# Fitting a minibinder to a winged helix-turn-helix regulator

A phenylalanine stood out in this binding site, an aromatic ring on a helix among serines and arginines. It belonged to the target, a winged helix-turn-helix transcriptional regulator from Salinigranum, possibly represented here by a single domain. The binder was an 84-residue helical miniprotein.

Target sequence: MTLDTDQQAAWHDLADVLGAKYAPHVLFALDADDRRFSNLRRELDVTSSTLSRRLDALSCRGLVSRRVAATSPPTTWYTLTDAGRDVVAALSTIDDRARVVPCGDGTCAHLSSPASLDCCD

Starting binder: MTLKEVQKEQLELFKEFSKDDNSEKVKKVIKLGKKLLKKEDLTLKDAKKFASAMFKHGVENNSNAAFDAHDLAWELIEKYKKEQ

Predicted structure:
């Protein structure tokens, strides 16, 4: 299967959004249950500003939505959209053994020129 | 933790969450926080007033950052109440 220009652009947009630090982690946490900001912050051990920017980006790209509950004080909850659930479902098919090789000391397992290149540039 | 420390931390939270927004609406909320921090005898009602201003800002401007700040600002209020 080959990707046409529109399909390439769509994958670029998706990779952009998912490649941001903590983006998949937020999506997986929201798949388990709706969450308040404070819940996510504690669960992910992430700075408040990073988490807020991530939630804003995910919301802007249509994967996450916000709802306000009529409590005293009012509470705000994050939830997956239908598109967000589809993305998580796709990500969930990844076997825990099917991983990329982590970046190390500049040596890549599949390359024969280790020390002269940073393979994670 | 004192009420002055709660109020100062609430102000710093809102400033951090809104640092990319230079609108007059954000400046108005910050001005309120600074005004409340200057009070000689801070009360729990003052901390709730500031948190409520963040929520109102979020509703009026559809701001996730303001709602996130509000959530943490109220968490600070609850921690203070438990310490009393």
């Amino acid at each position: 299967m080959t990707l046409d220009t529109d399909q390439q652009a769509a994958w670029h947009d998706l990779a952009d959004v998912l490649g941001a630090k903590y983006a998949p982690h937020v999506l997986f946490a929201l798949d388990a249950d709706d969450r308040r900001f404070s819940n996510l912050r504690r669960e992910l051990d992430v700075t408040s500003s990073t988490l807020s920017r991530r939630l804003d980006a995910l919301s802007c790209r249509g994967l996450v939505s916000r709802r306000v509950a009529a409590t005293s004080p009012p509470t705000t909850w994050y939830t997956l959209t239908d598109a967000g659930r589809d993305v998580v479902a796709a990500l969930s098919t990844i076997d825990d053994r099917a991983r990329v090789v982590p970046c190390g000391d500049g040596t890549c397992a599949h390359l024969s020129s280790p020390a002269s290149l940073d393979c994670c540039d | 933790m004192t009420l002055k420390e709660v109020q100062k931390e609430q102000l710093e939270l809102f400033k951090e969450f809104s640092k990319d927004d230079n609108s007059e609406k954000v400046k108005k909320v910050i001005k309120l926080g600074k005004k409340l921090l200057k009070k000689e005898d801070l009360t729990l009602k003052d901390a709730k007033k500031f948190a409520s201003a963040m929520f109102k800002h979020g509703v009026e401007n559809n701001s996730n950052a303001a709602f996130d700040a509000h959530d943490l600002a109220w968490e600070l209020i609850e921690k203070y109440k438990k310490e009393q």

Every structure and every effect on binding described here came from computation rather than experiment.

The binder's fourth helix lay across that ring, target Phe37, and reached toward the strands bearing target Arg66 and Tyr78. Its first and third helices added flanking contacts. Each trial altered the reference, meaning the best design up to that point. Substituted residues are always the binder's.

## 1. Phe55 to Val, Ala65 to Glu, Asp68 to Asn

Phe55 rested against target Val68 and Pro74, and Ala65 grazed target Ser52. Asp68 touched target Phe37 and hydrogen-bonded to target Ser52 and Tyr78.

The predicted result was a large regression from the reference. Val55 no longer reached target Val68, Glu65 put negative charge near target Asp56, and Asn68 lacked the serine bond. Lost packing and repulsion were plausible causes, but their shares could not be separated.

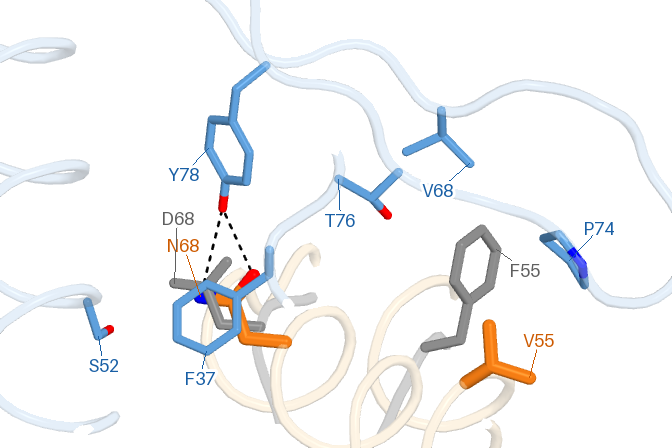
Asp68 to Asn and Phe55 to Val near target Phe37, Ser52, Val68, Pro74 and Tyr78, with old side chains gray, new ones orange and target residues blue. Each close-up shows one of several predicted models, with close polar atoms joined by dashes; some don't hold up in repeat predictions, and the text doesn't count them.

## 2. Glu75 to His

Glu75, on the fourth helix, formed a salt bridge with target Arg42.

Here the substitution kept predicted binding about steady, and the reference stood. His75 found no lasting partner. The bridge seemed dispensable, perhaps because ion pairs exposed to water often contribute little.

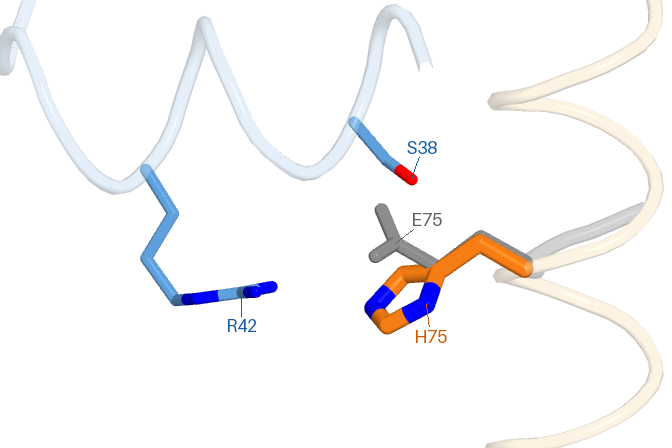
Glu75 to His beside target Ser38 and Arg42.

## 3. Asp68 to Asn

Asp68, against target Phe37 and bonded to target Ser52 and Tyr78, was now changed alone.

The substitution was worth a look, because it improved predicted binding, and it entered the reference. Asn68 kept the same partners, while binder Asn64 gained a hydrogen bond to target Ser59 and contact with target Tyr78. A neutral amide may have been easier than a carboxylate to shelter beside an aromatic ring.

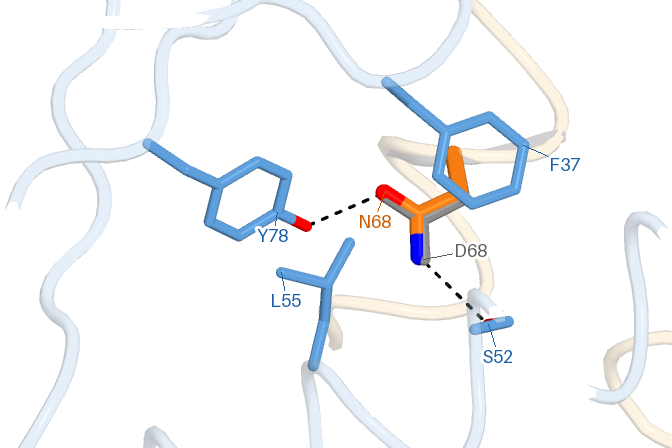
Asp68 to Asn among target Phe37, Ser52, Leu55 and Tyr78.

## 4. Asn64 to Gln

Asn64, at the start of the fourth helix, hydrogen-bonded to target Asp56, Ser59 and Arg66 and touched target Tyr78.

The model returned an improvement on the reference, and Gln64 was carried forward. It retained those partners, bonded to the backbone of target Leu55 and lay along target Arg66. The extra methylene probably let the amide reach deeper, outweighing the hydrogen bonds lost from binder Asn68 to target Ser52 and from binder Asp71 to the backbone of target Phe37.

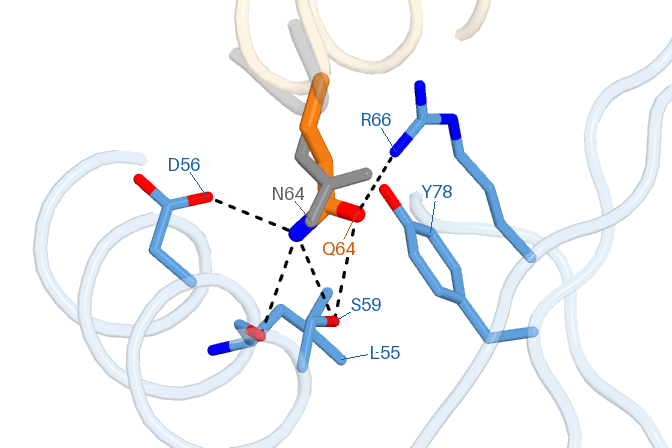
Asn64 to Gln with target Leu55, Asp56, Ser59, Arg66 and Tyr78.

## 5. Ser63 to Thr

Ser63, in the loop before the fourth helix, only brushed target Arg66.

Here threonine left computed binding essentially unchanged and was not kept. It made no steady contact, so its added methyl group apparently had little to act on.

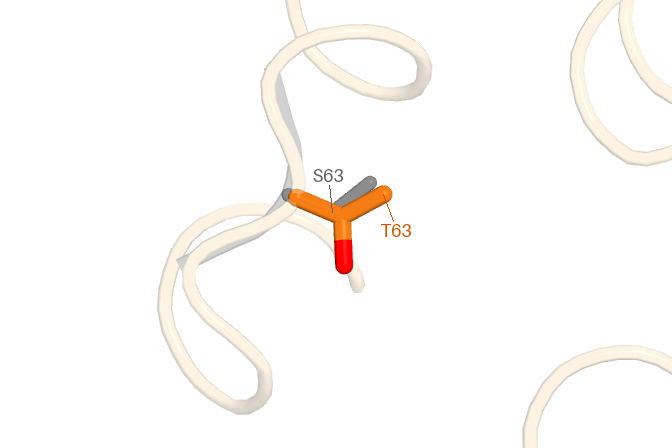
Ser63 to Thr, with no target residue close enough to draw.

## 6. Lys15 to Met

Lys15, on the first helix, had no steady partner on the target.

Removing its charge barely moved predicted binding, and lysine stayed. Met15 was equally detached, suggesting that this position lay outside the interface.

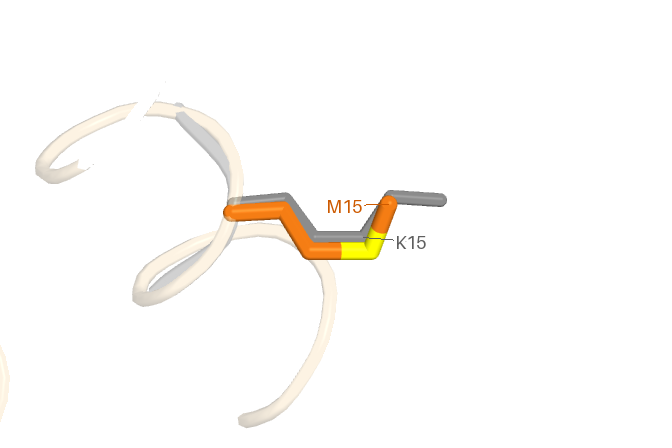
Lys15 to Met, with no target residue within drawing range.

## 7. Leu72 to Phe

Leu72, on the fourth helix, nestled against target Phe37, Ser38 and Arg41.

The prediction was a severe regression, and the reference stood. The binder could not be placed reliably, leaving no new contacts to interpret. The rigid ring may not have fitted the space that leucine filled.

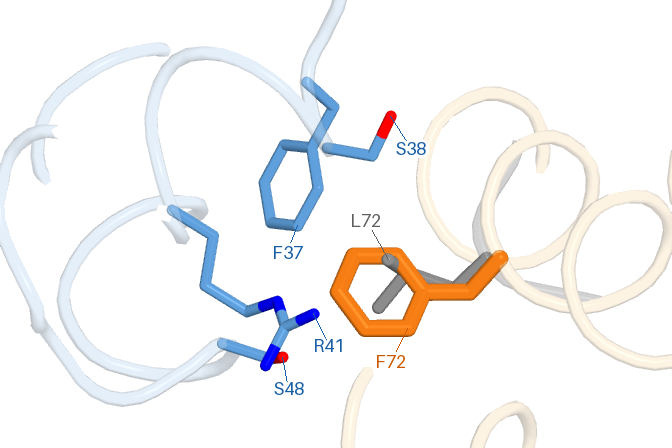
Leu72 to Phe near target Phe37, Ser38, Arg41 and Ser48.

## 8. Leu72 to Arg

The same leucine, seated against target Phe37, Ser38 and Arg41, was exchanged for a long, charged side chain.

Here the substitution sharply lowered modelled binding and was discarded. Arg72 still touched target Phe37 and Arg41 and hydrogen-bonded to target Ser48, but it lost target Ser38 and brought positive charge close to target Arg41. Repulsion and a poorer fit probably outweighed the new bond.

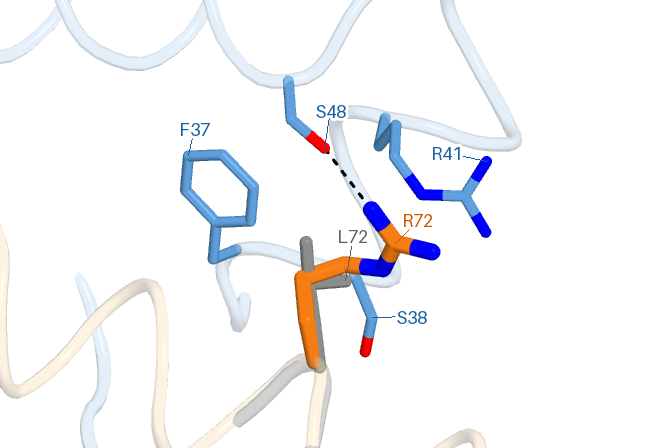
Leu72 to Arg near target Phe37, Ser38, Arg41 and Ser48.

## 9. Phe17 to Tyr, Phe55 to Gln, Glu75 to Met

Phe17 leaned from the first helix onto target Phe37, Ser48 and Ser52. Phe55 covered target Val68 and Pro74, and Glu75 by now paired with target Arg41 as well as Arg42.

The set deserved a look because it badly impaired predicted binding; none of it was kept. No dependable arrangement of the complex emerged. Making both hydrophobic contacts more polar may have hurt, but no single substitution could be blamed.

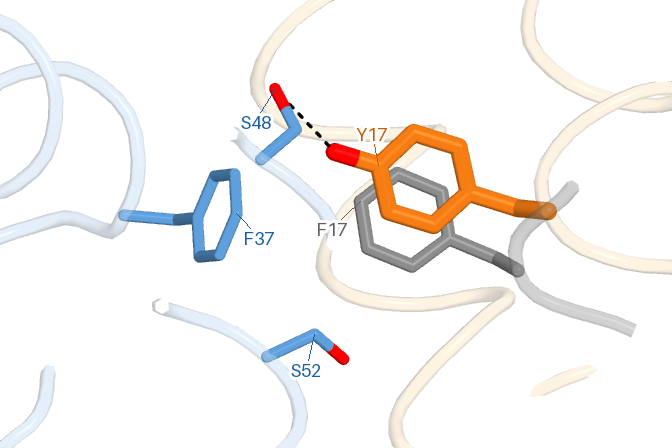
Phe17 to Tyr near target Phe37, Ser48 and Ser52.

## 10. Glu40 to Asp, Gln64 to Asn, Asn68 to Asp

Glu40 sat in a loop without steady target contact. Gln64 bonded to target Leu55, Asp56, Ser59 and Arg66, while Asn68 touched target Phe37 and bonded to target Tyr78.

The computed outcome was a regression, so the reference remained. Asp40 made no contact, Asn64 held only target Asp56 and Arg66, and Asp68 regained target Ser52. Undoing the gains of trials 3 and 4 was the likely cause.

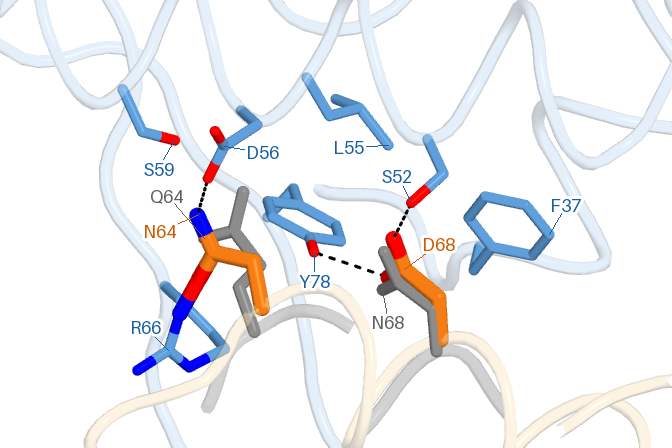
Gln64 to Asn and Asn68 to Asp with target Phe37, Ser52, Asp56, Ser59, Arg66 and Tyr78.

## 11. Phe67 to Tyr, Leu72 to Phe, Glu75 to Gln

Phe67 lay over target Arg66, Val68 and Thr76. Leu72 met target Phe37, Ser38 and Arg41, and Glu75 bridged to target Arg41 and Arg42.

Here the substitutions greatly lowered predicted binding and were dropped. The binder's placement was again uncertain. Phe72 alone had done the same, so little could be learned about Tyr67 or Gln75.

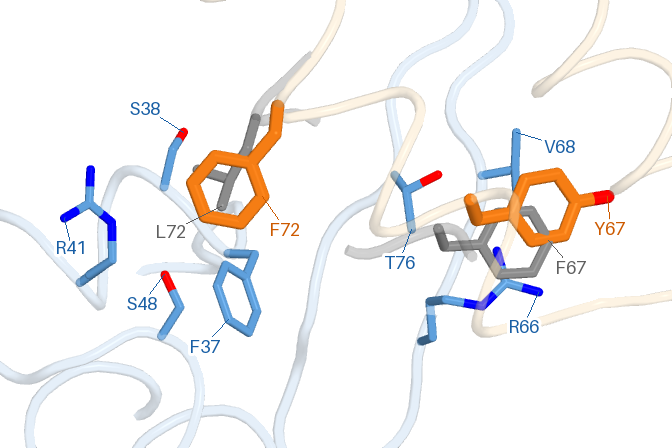
Leu72 to Phe and Phe67 to Tyr near target Phe37, Arg41, Arg66, Val68 and Thr76.

## 12. Asn68 to Ile

Asn68 sat against target Phe37 while hydrogen-bonding to target Tyr78.

Isoleucine merited attention because it strongly impaired modelled binding, and asparagine stayed. Ile68 touched target Phe37 and Ser52 but could not bond to the tyrosine's hydroxyl. Binder Gln64 also traded its bonds to target Leu55 and Ser59 for one to the backbone of target Ser52, suggesting a wider disturbance of the polar network.

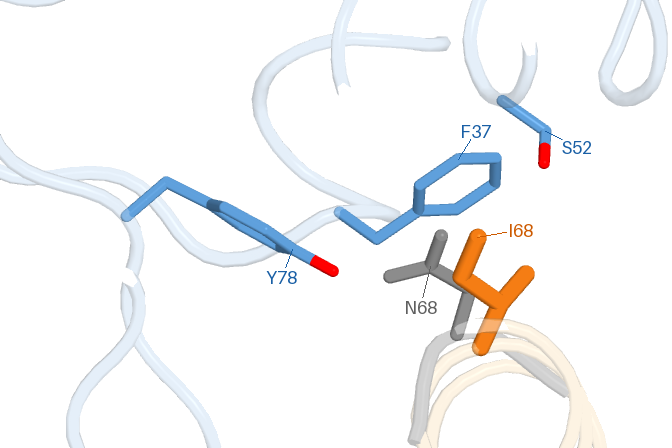
Asn68 to Ile among target Phe37, Ser52 and Tyr78.

## 13. Gln64 to Glu

Gln64 hydrogen-bonded to the backbone of target Leu55 and to target Asp56, Ser59 and Arg66.

The prediction showed a large regression, leaving the reference in place. Glu64 gained a salt bridge with target Arg66 and a bond to target Tyr78, but lost its hydrogen bonds to target Leu55, Asp56 and Ser59. A carboxylate cannot donate hydrogen bonds as an amide does, and its charge against target Asp56 probably added to the cost.

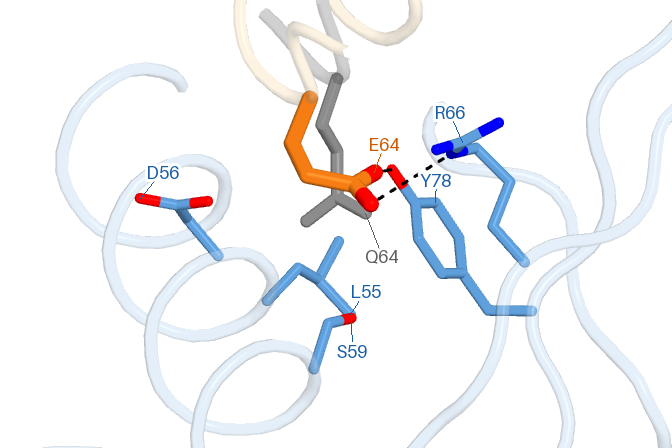
Gln64 to Glu with target Leu55, Asp56, Ser59, Arg66 and Tyr78.

## 14. Leu72 to Ala

Leu72, in contact with target Phe37, Ser38 and Arg41, was cut back to a methyl group.

Here predicted binding fell steeply, and leucine was retained. No trustworthy binding geometry was found. With smaller, bulkier and charged replacements all faring poorly, the site appeared to select for leucine's size and shape as well as its hydrophobicity.

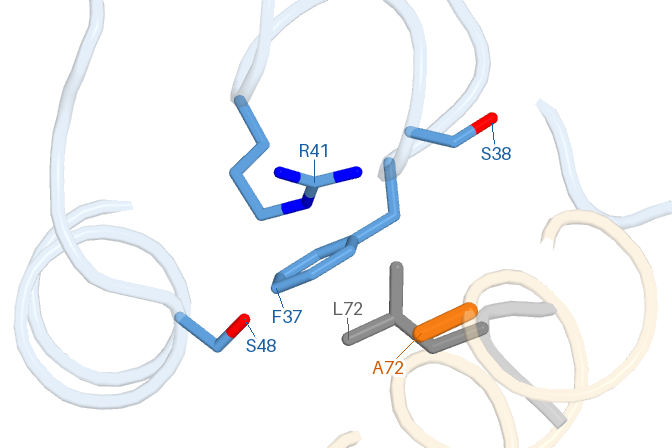
Leu72 to Ala near target Phe37, Ser38, Arg41 and Ser48.

## 15. Phe17 to Leu, His70 to Tyr, Trp74 to Leu

Phe17 contacted target Phe37, Ser48 and Ser52. On the fourth helix, His70 skimmed target Pro73 and Pro74, and Trp74 rested on target Pro73.

The combination was worth a look, because it improved predicted binding, and it became the reference. Leu17 touched only target Ser48, and Leu74 kept target Pro73. Tyr70 settled against target Pro74 and hydrogen-bonded to its backbone, while binder Asn68 recovered target Ser52. Aromatic rings pair well with proline, making Tyr70 a plausible contributor, but no substitution was tested alone.

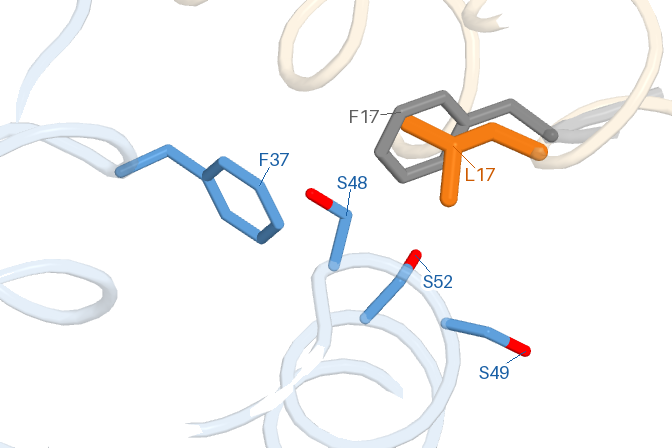
Phe17 to Leu near target Phe37, Ser48, Ser49 and Ser52.

## 16. Leu13 to Arg

Leu13, on the first helix, made only glancing contact with target Ser48.

The model gave no appreciable change from the reference, which was kept. Arg13 came near target Arg41, yet the like charges seemed to cost little, perhaps because a peripheral side chain could stay in water.

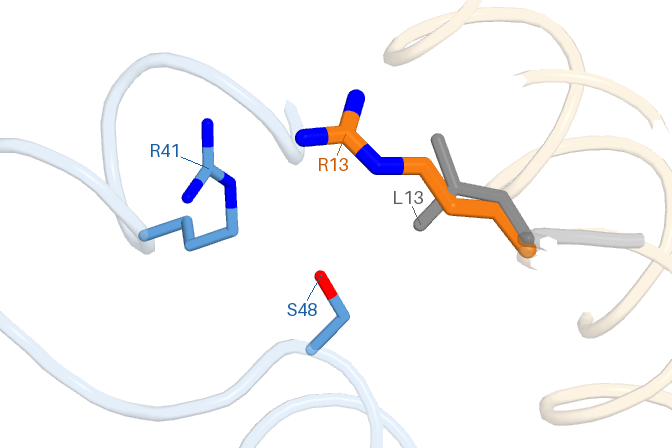
Leu13 to Arg near target Arg41 and Ser48.

## 17. Asn68 to Leu

Asn68 touched target Phe37 and hydrogen-bonded to target Ser52 and Tyr78.

Here the substitution greatly lowered computed binding and was set aside. Leu68 contacted the same residues without hydrogen-bonding to them, and binder Gln64 again lost target Leu55 and Ser59. As with isoleucine, nonpolar contact apparently could not replace the polar bonds.

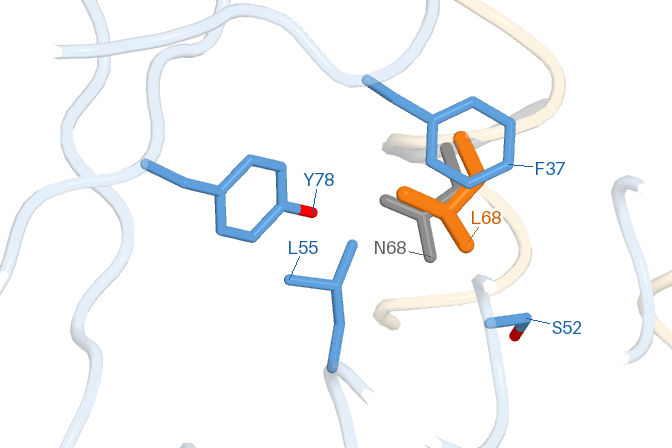
Asn68 to Leu among target Phe37, Ser52, Leu55 and Tyr78.

## What this target wants from a binder

The best design came from trial 15 and carried Leu17, Gln64, Asn68, Tyr70 and Leu74 as changes from the start. Its modelled interface was confident, and its predicted binding was far better than the starting binder's.

Final binder: MTLKEVQKEQLELFKELSKDDNSEKVKKVIKLGKKLLKKEDLTLKDAKKFASAMFKHGVENNSQAAFNAYDLALELIEKYKKEQ

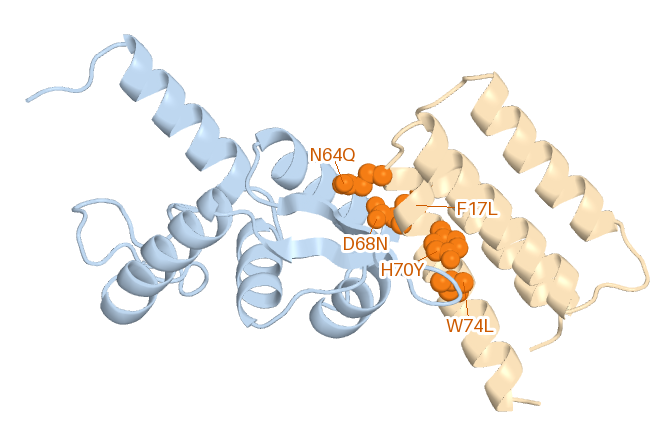
The final complex, with the target pale blue, the binder pale orange and side chains that differ from the start as orange spheres.

The predictions favored an interface carried by the binder's fourth helix, especially positions 64, 68 and 72. Position 64 did best with glutamine, a neutral amide long enough to link target Leu55, Asp56, Ser59 and Arg66. Position 68 favored asparagine, able to sit beside target Phe37 while bonding to target Tyr78. Position 72 favored leucine against target Phe37, Ser38 and Arg41.

Around this core, binder Phe55, Phe67, Tyr70 and Leu74 covered the target's strands and proline loop, and binder Asp71 paired with target Arg36, though none was tested alone. Binder positions 13, 15, 63 and 75 each tolerated their one solo substitution.

The predictions argued against negative charge at binder positions 64 and 68, hydrophobic side chains at 68, and small, aromatic or positive ones at 72. At this site, a new salt bridge or added packing did not repay a broken hydrogen-bond network.